Biochemist: The site on Rpo4, an RNA polymerase subunit from Staphylothermus marinus, mixes greasy side chains with charges of both signs across helices and loops. How does a nanobody cover the former without stranding the latter?

The target is: MSRKPEFRVIETRLLSNPEALKLLSKAHSRIMEKEASAPFMIVKTLDYLKKFSKIDPDKAEEIRNILENYGLREESIVMLMNICPRNVDEARILLEYEERFIETKVVEEIVDKLKQYCRET

The starting nanobody, our parent sequence, is: QVQLVESGGGLVQAGGSLRLSCAASERSSFISRMGWFRQAPGKEREFVAAISLLFGSTDYADSVKGRFTISRDNNKNTISLQMNSLKPEDTAVYYCAASYDVGPLTDPEDANHWGQGTQVTVSS

Backbone model:
Amino acid sequence: MSRKPEFRVIETRLLSNPEALKLLSKAHSRIMEKEASAPFMIVKTLDYLKKFSKIDPDKAEEIRNILENYGLREESIVMLMNICPRNVDEARILLEYEERFIETKVVEEIVDKLKQYCRET
Amino acid sequence: QVQLVESGGGLVQAGGSLRLSCAASERSSFISRMGWFRQAPGKEREFVAAISLLFGSTDYADSVKGRFTISRDNNKNTISLQMNSLKPEDTAVYYCAASYDVGPLTDPEDANHWGQGTQVTVSS
Repeated sequence: MSRKPEFRVIETRLLSNPEALKLLSKAHSRIMEKEASAPFMIVKTLDYLKKFSKIDPDKAEEIRNILENYGLREESIVMLMNICPRNVDEARILLEYEERFIETKVVEEIVDKLKQYCRET
Repeated sequence: QVQLVESGGGLVQAGGSLRLSCAASERSSFISRMGWFRQAPGKEREFVAAISLLFGSTDYADSVKGRFTISRDNNKNTISLQMNSLKPEDTAVYYCAASYDVGPLTDPEDANHWGQGTQVTVSS
């Protein structure tokens, strides 16, 4: 039986798929330095994240910072990074959390920035 | 255990070309990046080039940019290094490296696996 952890959650942060992949990949690498194999759930989650992440994890922080400069909510940023919308119409669906109208020119800029980081497929 | 098998080294005149290849001994979704390092006698092992097996993004040392091209083959755990415009300064043992971490593979400490090395000698 364990006692209450010695830490408390101060803050949580929503992670996009590529950000989660980056963190889990590092943890997996550490496990593989000590163990012959990693826990099954880690392997399955990595398989999912590698299949569905559309942004290189190494570049994920960079594009997240760019999107934050537009004053977007965390939820919107994560949805944009996970989905990689290809046009303004797709992006507007993901921006519903903003509860405000964002000018089409700004939405176009957001889509153009994402295209520099998002892989096709 | 993953084993990396290198090929393609040799002797070539300055200005010439060589193509190195490296294959992992087994298919593993755990390998995220592969790349090349090199070591000349009496020097530390230094980064040359790396590629993400999943995303295809590449990194190059400044000394080889524009002359060397790293690529992935149809087998996801196989990479090649096309070396053009070779200089005597490129003479070294070239080592294939692989990493489980999705972060950059630009420091020898980032590698989880190493190949045995292949000699590249560039003569004047």

Structural biologist: Every structure and change in binding here is predicted, not measured. Numbering runs sequentially along each chain, without an antibody scheme.

Biochemist: The binder's F55, in CDR2, packs against target S53, I55, D56, P57 and R119. How would F to N at position 55 change engagement?

Structural biologist: It greatly weakens predicted engagement. The mutant has no reliable pose; a small amide probably cannot replace the ring's broad surface.

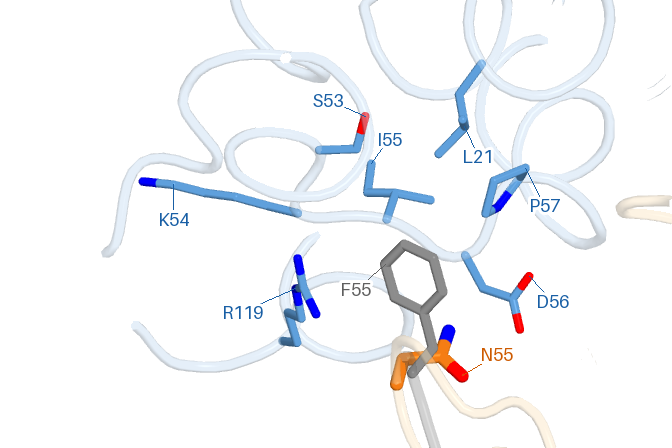
F to N at position 55, overlaid on the parent pose near target S53 to P57 and R119, with old side chain gray, new orange and target blue. In every panel, a dashed line is a polar contact in that particular model; the discussion ignores those that don't recur across predictions.

Biochemist: In CDR3, Y100 lies against target S29 and M32, and its backbone hydrogen-bonds to S25. Y to F at position 100: good idea or bad?

Structural biologist: Bad; predicted binding drops, and placement becomes uncertain. The hydroxyl may matter, although that backbone bond doesn't explain why.

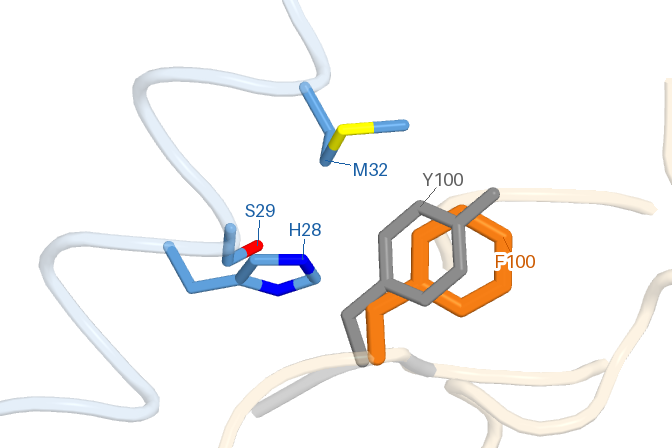
Y to F at position 100, overlaid on the parent pose by target H28, S29 and M32.

Biochemist: N112, in CDR3, grazes target S29 and E33. Is N to H at position 112 likely to gain or lose affinity?

Structural biologist: Likely to lose it. No dependable pose emerges, and such faint original contacts offer little explanation.

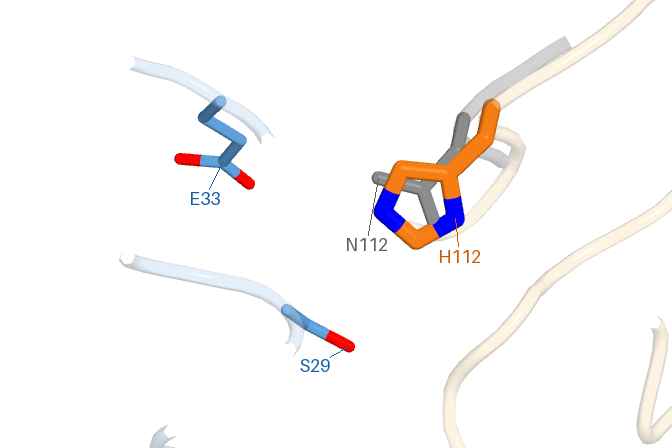
N to H at position 112, near target S29 and E33.

Biochemist: Does Y to W at position 100, against target S29 and M32, give better affinity than the parent sequence?

Structural biologist: No, poorer predicted affinity, with no convincing pose. Aromatic character alone seems insufficient here.

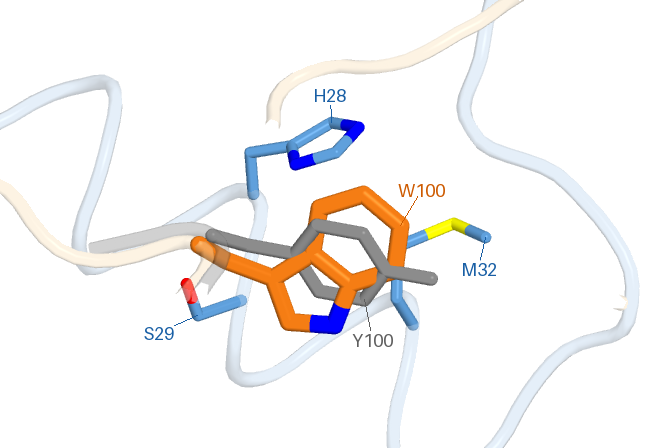
Y to W at position 100, near target H28, S29 and M32.

Biochemist: S57, in CDR2, hydrogen-bonds to target D56. How would S to F at position 57 affect engagement?

Structural biologist: Modelled engagement weakens sharply, leaving the pose unresolved. A phenyl ring cannot donate that bond and may crowd the carboxylate.

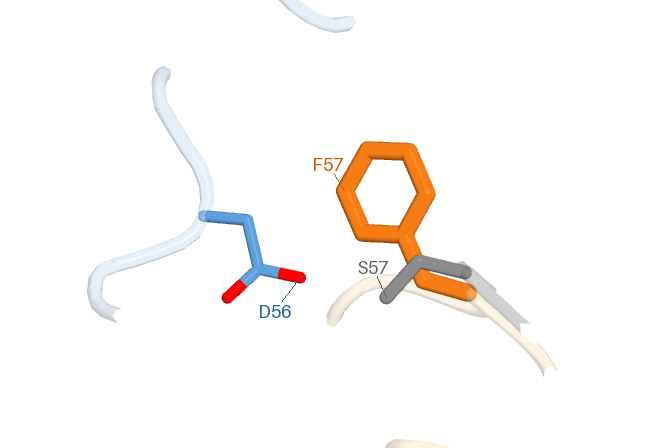
S to F at position 57, beside target D56.

Biochemist: What about F to R at position 55, where the ring lies among target I55, D56, P57 and R119? Good idea?

Structural biologist: A very bad one for predicted binding, and the mutant cannot be placed reliably. Arginine might pair with D56, but probably sacrifices ring packing and repels R119.

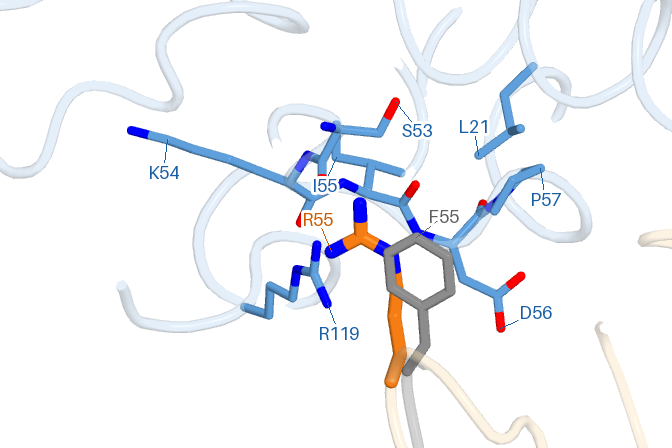
R replacing F at position 55, overlaid on the parent pose near target S53 to P57 and R119.

Biochemist: G103, in CDR3, just brushes target D58. Assess G to L at position 103.

Structural biologist: Likely to lose affinity. With no trustworthy pose, I can only infer that the loop needs glycine's flexibility or small size.

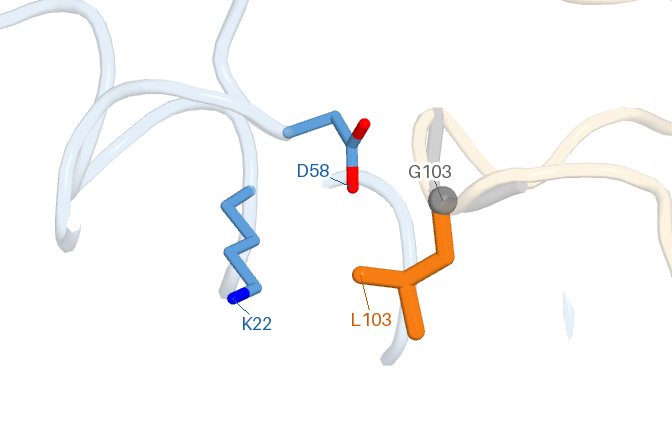
G to L at position 103, near target K22 and D58.

Biochemist: V102, in CDR3, packs against target L21, K22, S25 and P57, with a backbone bond to S25. Does V to H at position 102 beat the parent sequence?

Structural biologist: No, predicted affinity is about equal, so valine stays. Histidine hydrogen-bonds to S25 and packs against S25 and P57 only. Binder P104 leaves target D58, but binder G103's backbone bonds to it, and binder D59 forms a salt bridge with target K59. These polar gains may offset the lost packing.

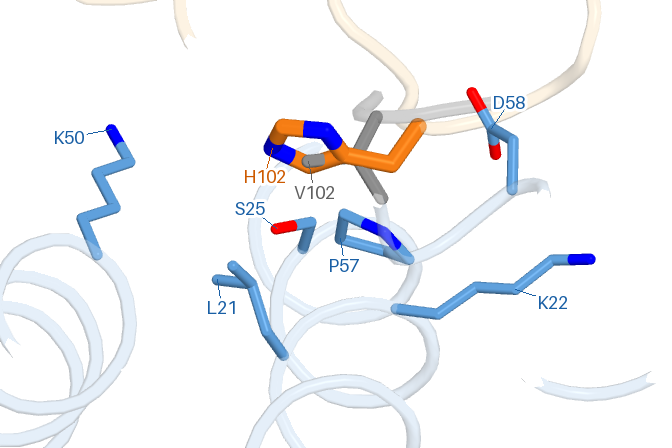
V to H at position 102, among target L21, K22, S25 and P57.

Biochemist: S52, in CDR2, has no persistent target contact. How would S to N at position 52 change engagement?

Structural biologist: It strengthens predicted engagement, and this mutant becomes the parent sequence. Asparagine only skims target D56; binder F30 gains packing against target D47, while binder P104 loses D58. These contacts don't clearly explain the gain.

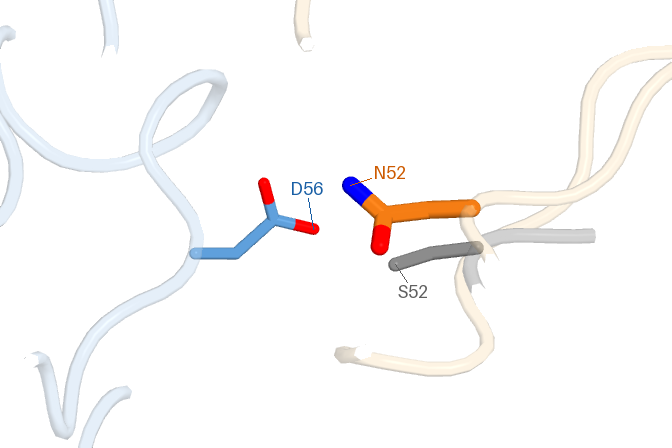
S to N at position 52, near target D56.

Biochemist: F30, in CDR1, now rests on target H28, V43 and D47, its backbone bonded to K50. F to L at position 30: good or bad?

Structural biologist: Good; predicted affinity rises, and the edit is kept. Leucine retains those contacts except D47. Binder I31 gains a backbone bond to target K50, and binder D59 no longer sits close to the like-charged target D58. The smaller side chain may let the loop settle better.

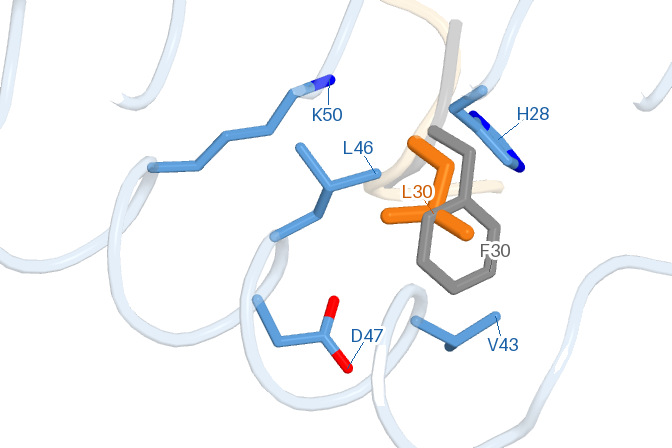
F to L at position 30, near target H28, V43, D47 and K50.

Biochemist: S32, in CDR1, hydrogen-bonds to target K50. Gain or loss for S to M at position 32?

Structural biologist: Likely a gain in affinity, so methionine joins the parent sequence. It lightly touches target L21, S25 and K50. The serine's bond goes, as do the backbone bonds from binder L30 and I31 to K50, while binder L54's backbone bonds to target R119. Methionine may fill spare space, but the contacts leave the reason unclear.

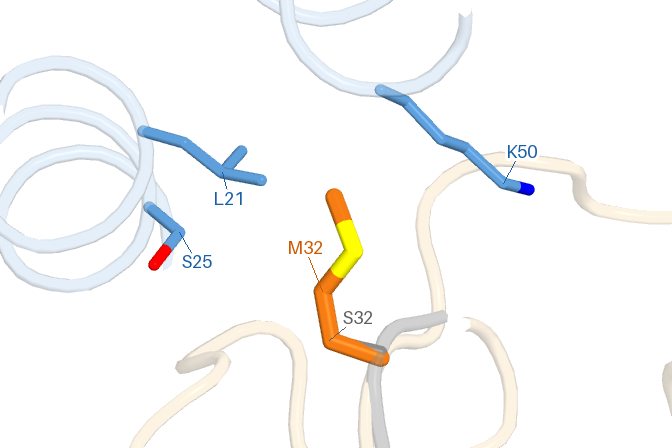
S to M at position 32, near target L21, S25 and K50.

Biochemist: Binder F55 now spans target S53 through P57, plus R119. Does F to H at position 55 give better affinity?

Structural biologist: No, poorer predicted affinity. Histidine packs against only D56 and R119; binder L54 loses its hold on R119, and binder S57 its bond to D56. As with asparagine and arginine, a more polar side chain seems unable to seat CDR2.

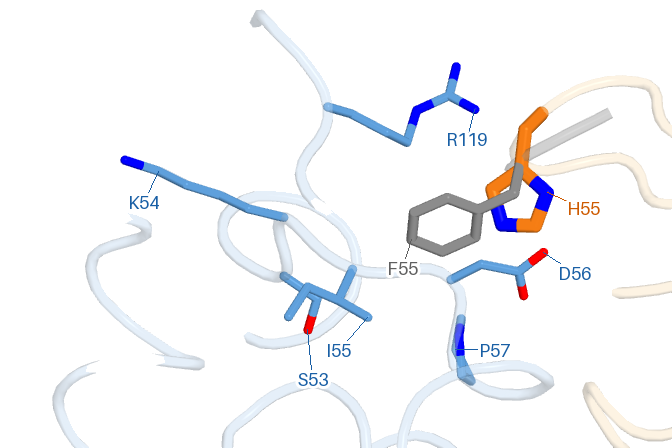
F to H at position 55, near target S53 to P57 and R119.

Biochemist: How would V to I at position 102, against target L21, K22, S25 and P57, change engagement?

Structural biologist: Predicted engagement is essentially unchanged, so valine remains. Isoleucine keeps the backbone bond to S25 and the packing, except against K22. The extra carbon apparently adds little.

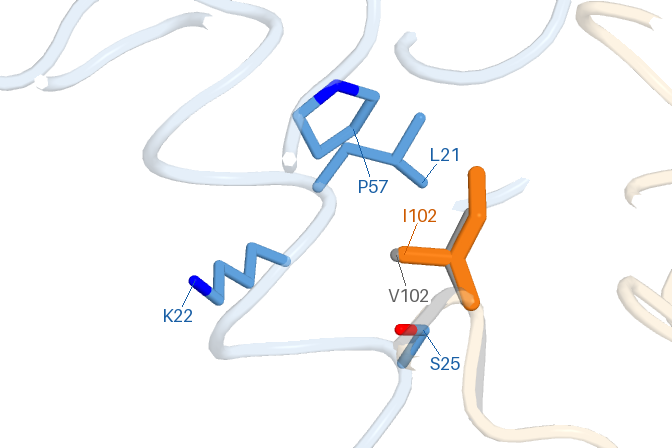
V to I at position 102, among target L21, K22, S25 and P57.

Biochemist: D101, in CDR3, packs against target K26, its salt-bridge partner in the starting design. D to T at position 101: good or bad?

Structural biologist: Bad; predicted binding drops steeply. Threonine still touches K26, but binder V102 loses packing on target S25, and binder N112 its bond to target S29's backbone. The negative charge probably complements the lysine and helps position CDR3.

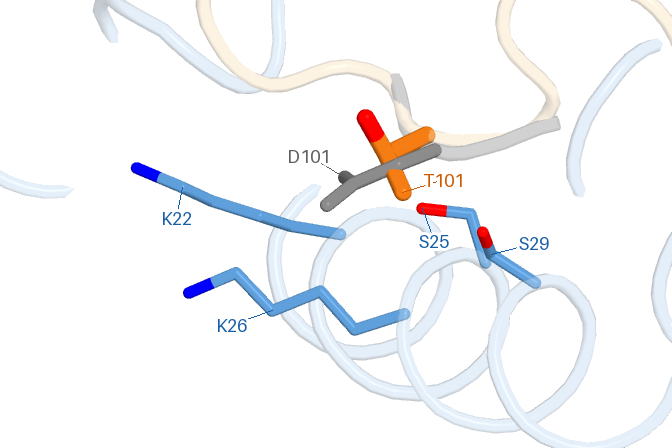
D to T at position 101, near target K22, S25, K26 and S29.

Biochemist: Y100 currently packs against target H28, S29 and M32. Assess Y to K at position 100.

Structural biologist: Likely to lose a great deal of affinity. Lysine finds no lasting contact and the pose shifts. Despite new contacts with target D56, D58 and K59, binder L30 leaves target H28 and V43, and binder S29 loses its backbone bond to target K50. Taken with phenylalanine and tryptophan, this suggests that tyrosine's shape and hydroxyl together suit the spot.

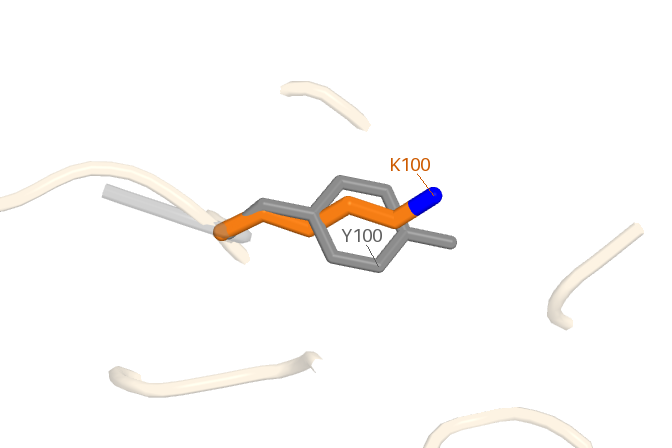
Y to K at position 100, with the old binder overlaid on the new pose and no target residue close enough to draw.

Biochemist: N112 now packs against target S29 and hydrogen-bonds to its side chain and backbone. Does N to A at position 112 improve on the parent sequence?

Structural biologist: No, predicted affinity is poorer. Alanine makes no stable contact. Since histidine also fares worse, the amide's particular reach and bonding probably matter.

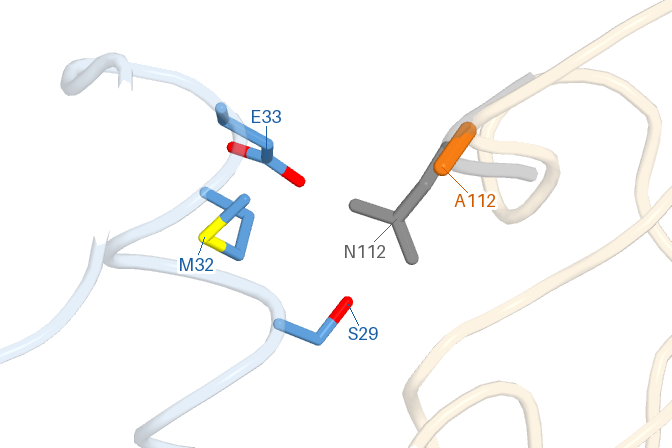
N to A at position 112, near target S29, M32 and E33.

Biochemist: Which design is best overall?

Structural biologist: The one combining S to N at position 52, F to L at position 30 and S to M at position 32. Its predicted binding is far better than the starting design's, with a confidently modelled interface.

Its sequence is: QVQLVESGGGLVQAGGSLRLSCAASERSSLIMRMGWFRQAPGKEREFVAAINLLFGSTDYADSVKGRFTISRDNNKNTISLQMNSLKPEDTAVYYCAASYDVGPLTDPEDANHWGQGTQVTVSS

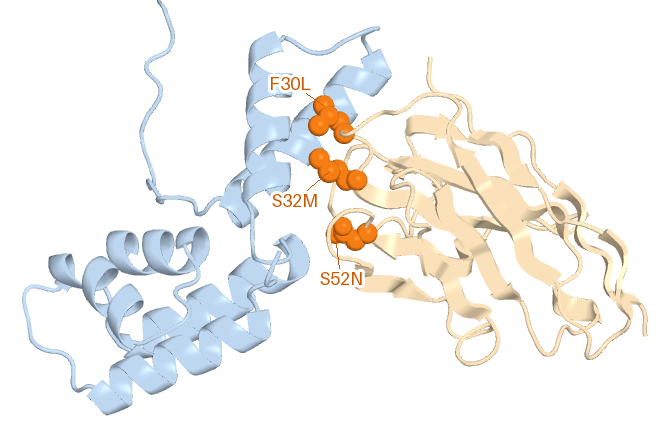
The final complex, target pale blue and binder pale orange, with the changed side chains as orange spheres.

Biochemist: What does this target want from a binder?

Structural biologist: The predictions favor nonpolar packing edged with polar partners. That means phenylalanine at binder position 55 against the target's S53 to P57 stretch and R119, tyrosine at 100 against H28, S29 and M32, and leucine at 30 against H28, V43 and L46. Position 102, by target S25 and P57, accepts valine, isoleucine or histidine.

Around these, they favor binder S57 bonding to target D56, D101 beside K26 and N112 bonding to S29, supported by binder N52 and M32. Binder R33's salt bridge to target D58 and L54's packing on K50 and R119 also feature, though neither residue is varied. Avoid polar or charged replacements at 55, swapping the tyrosine at 100 or asparagine at 112, bulk at 57 or 103, and removing the charge at 101.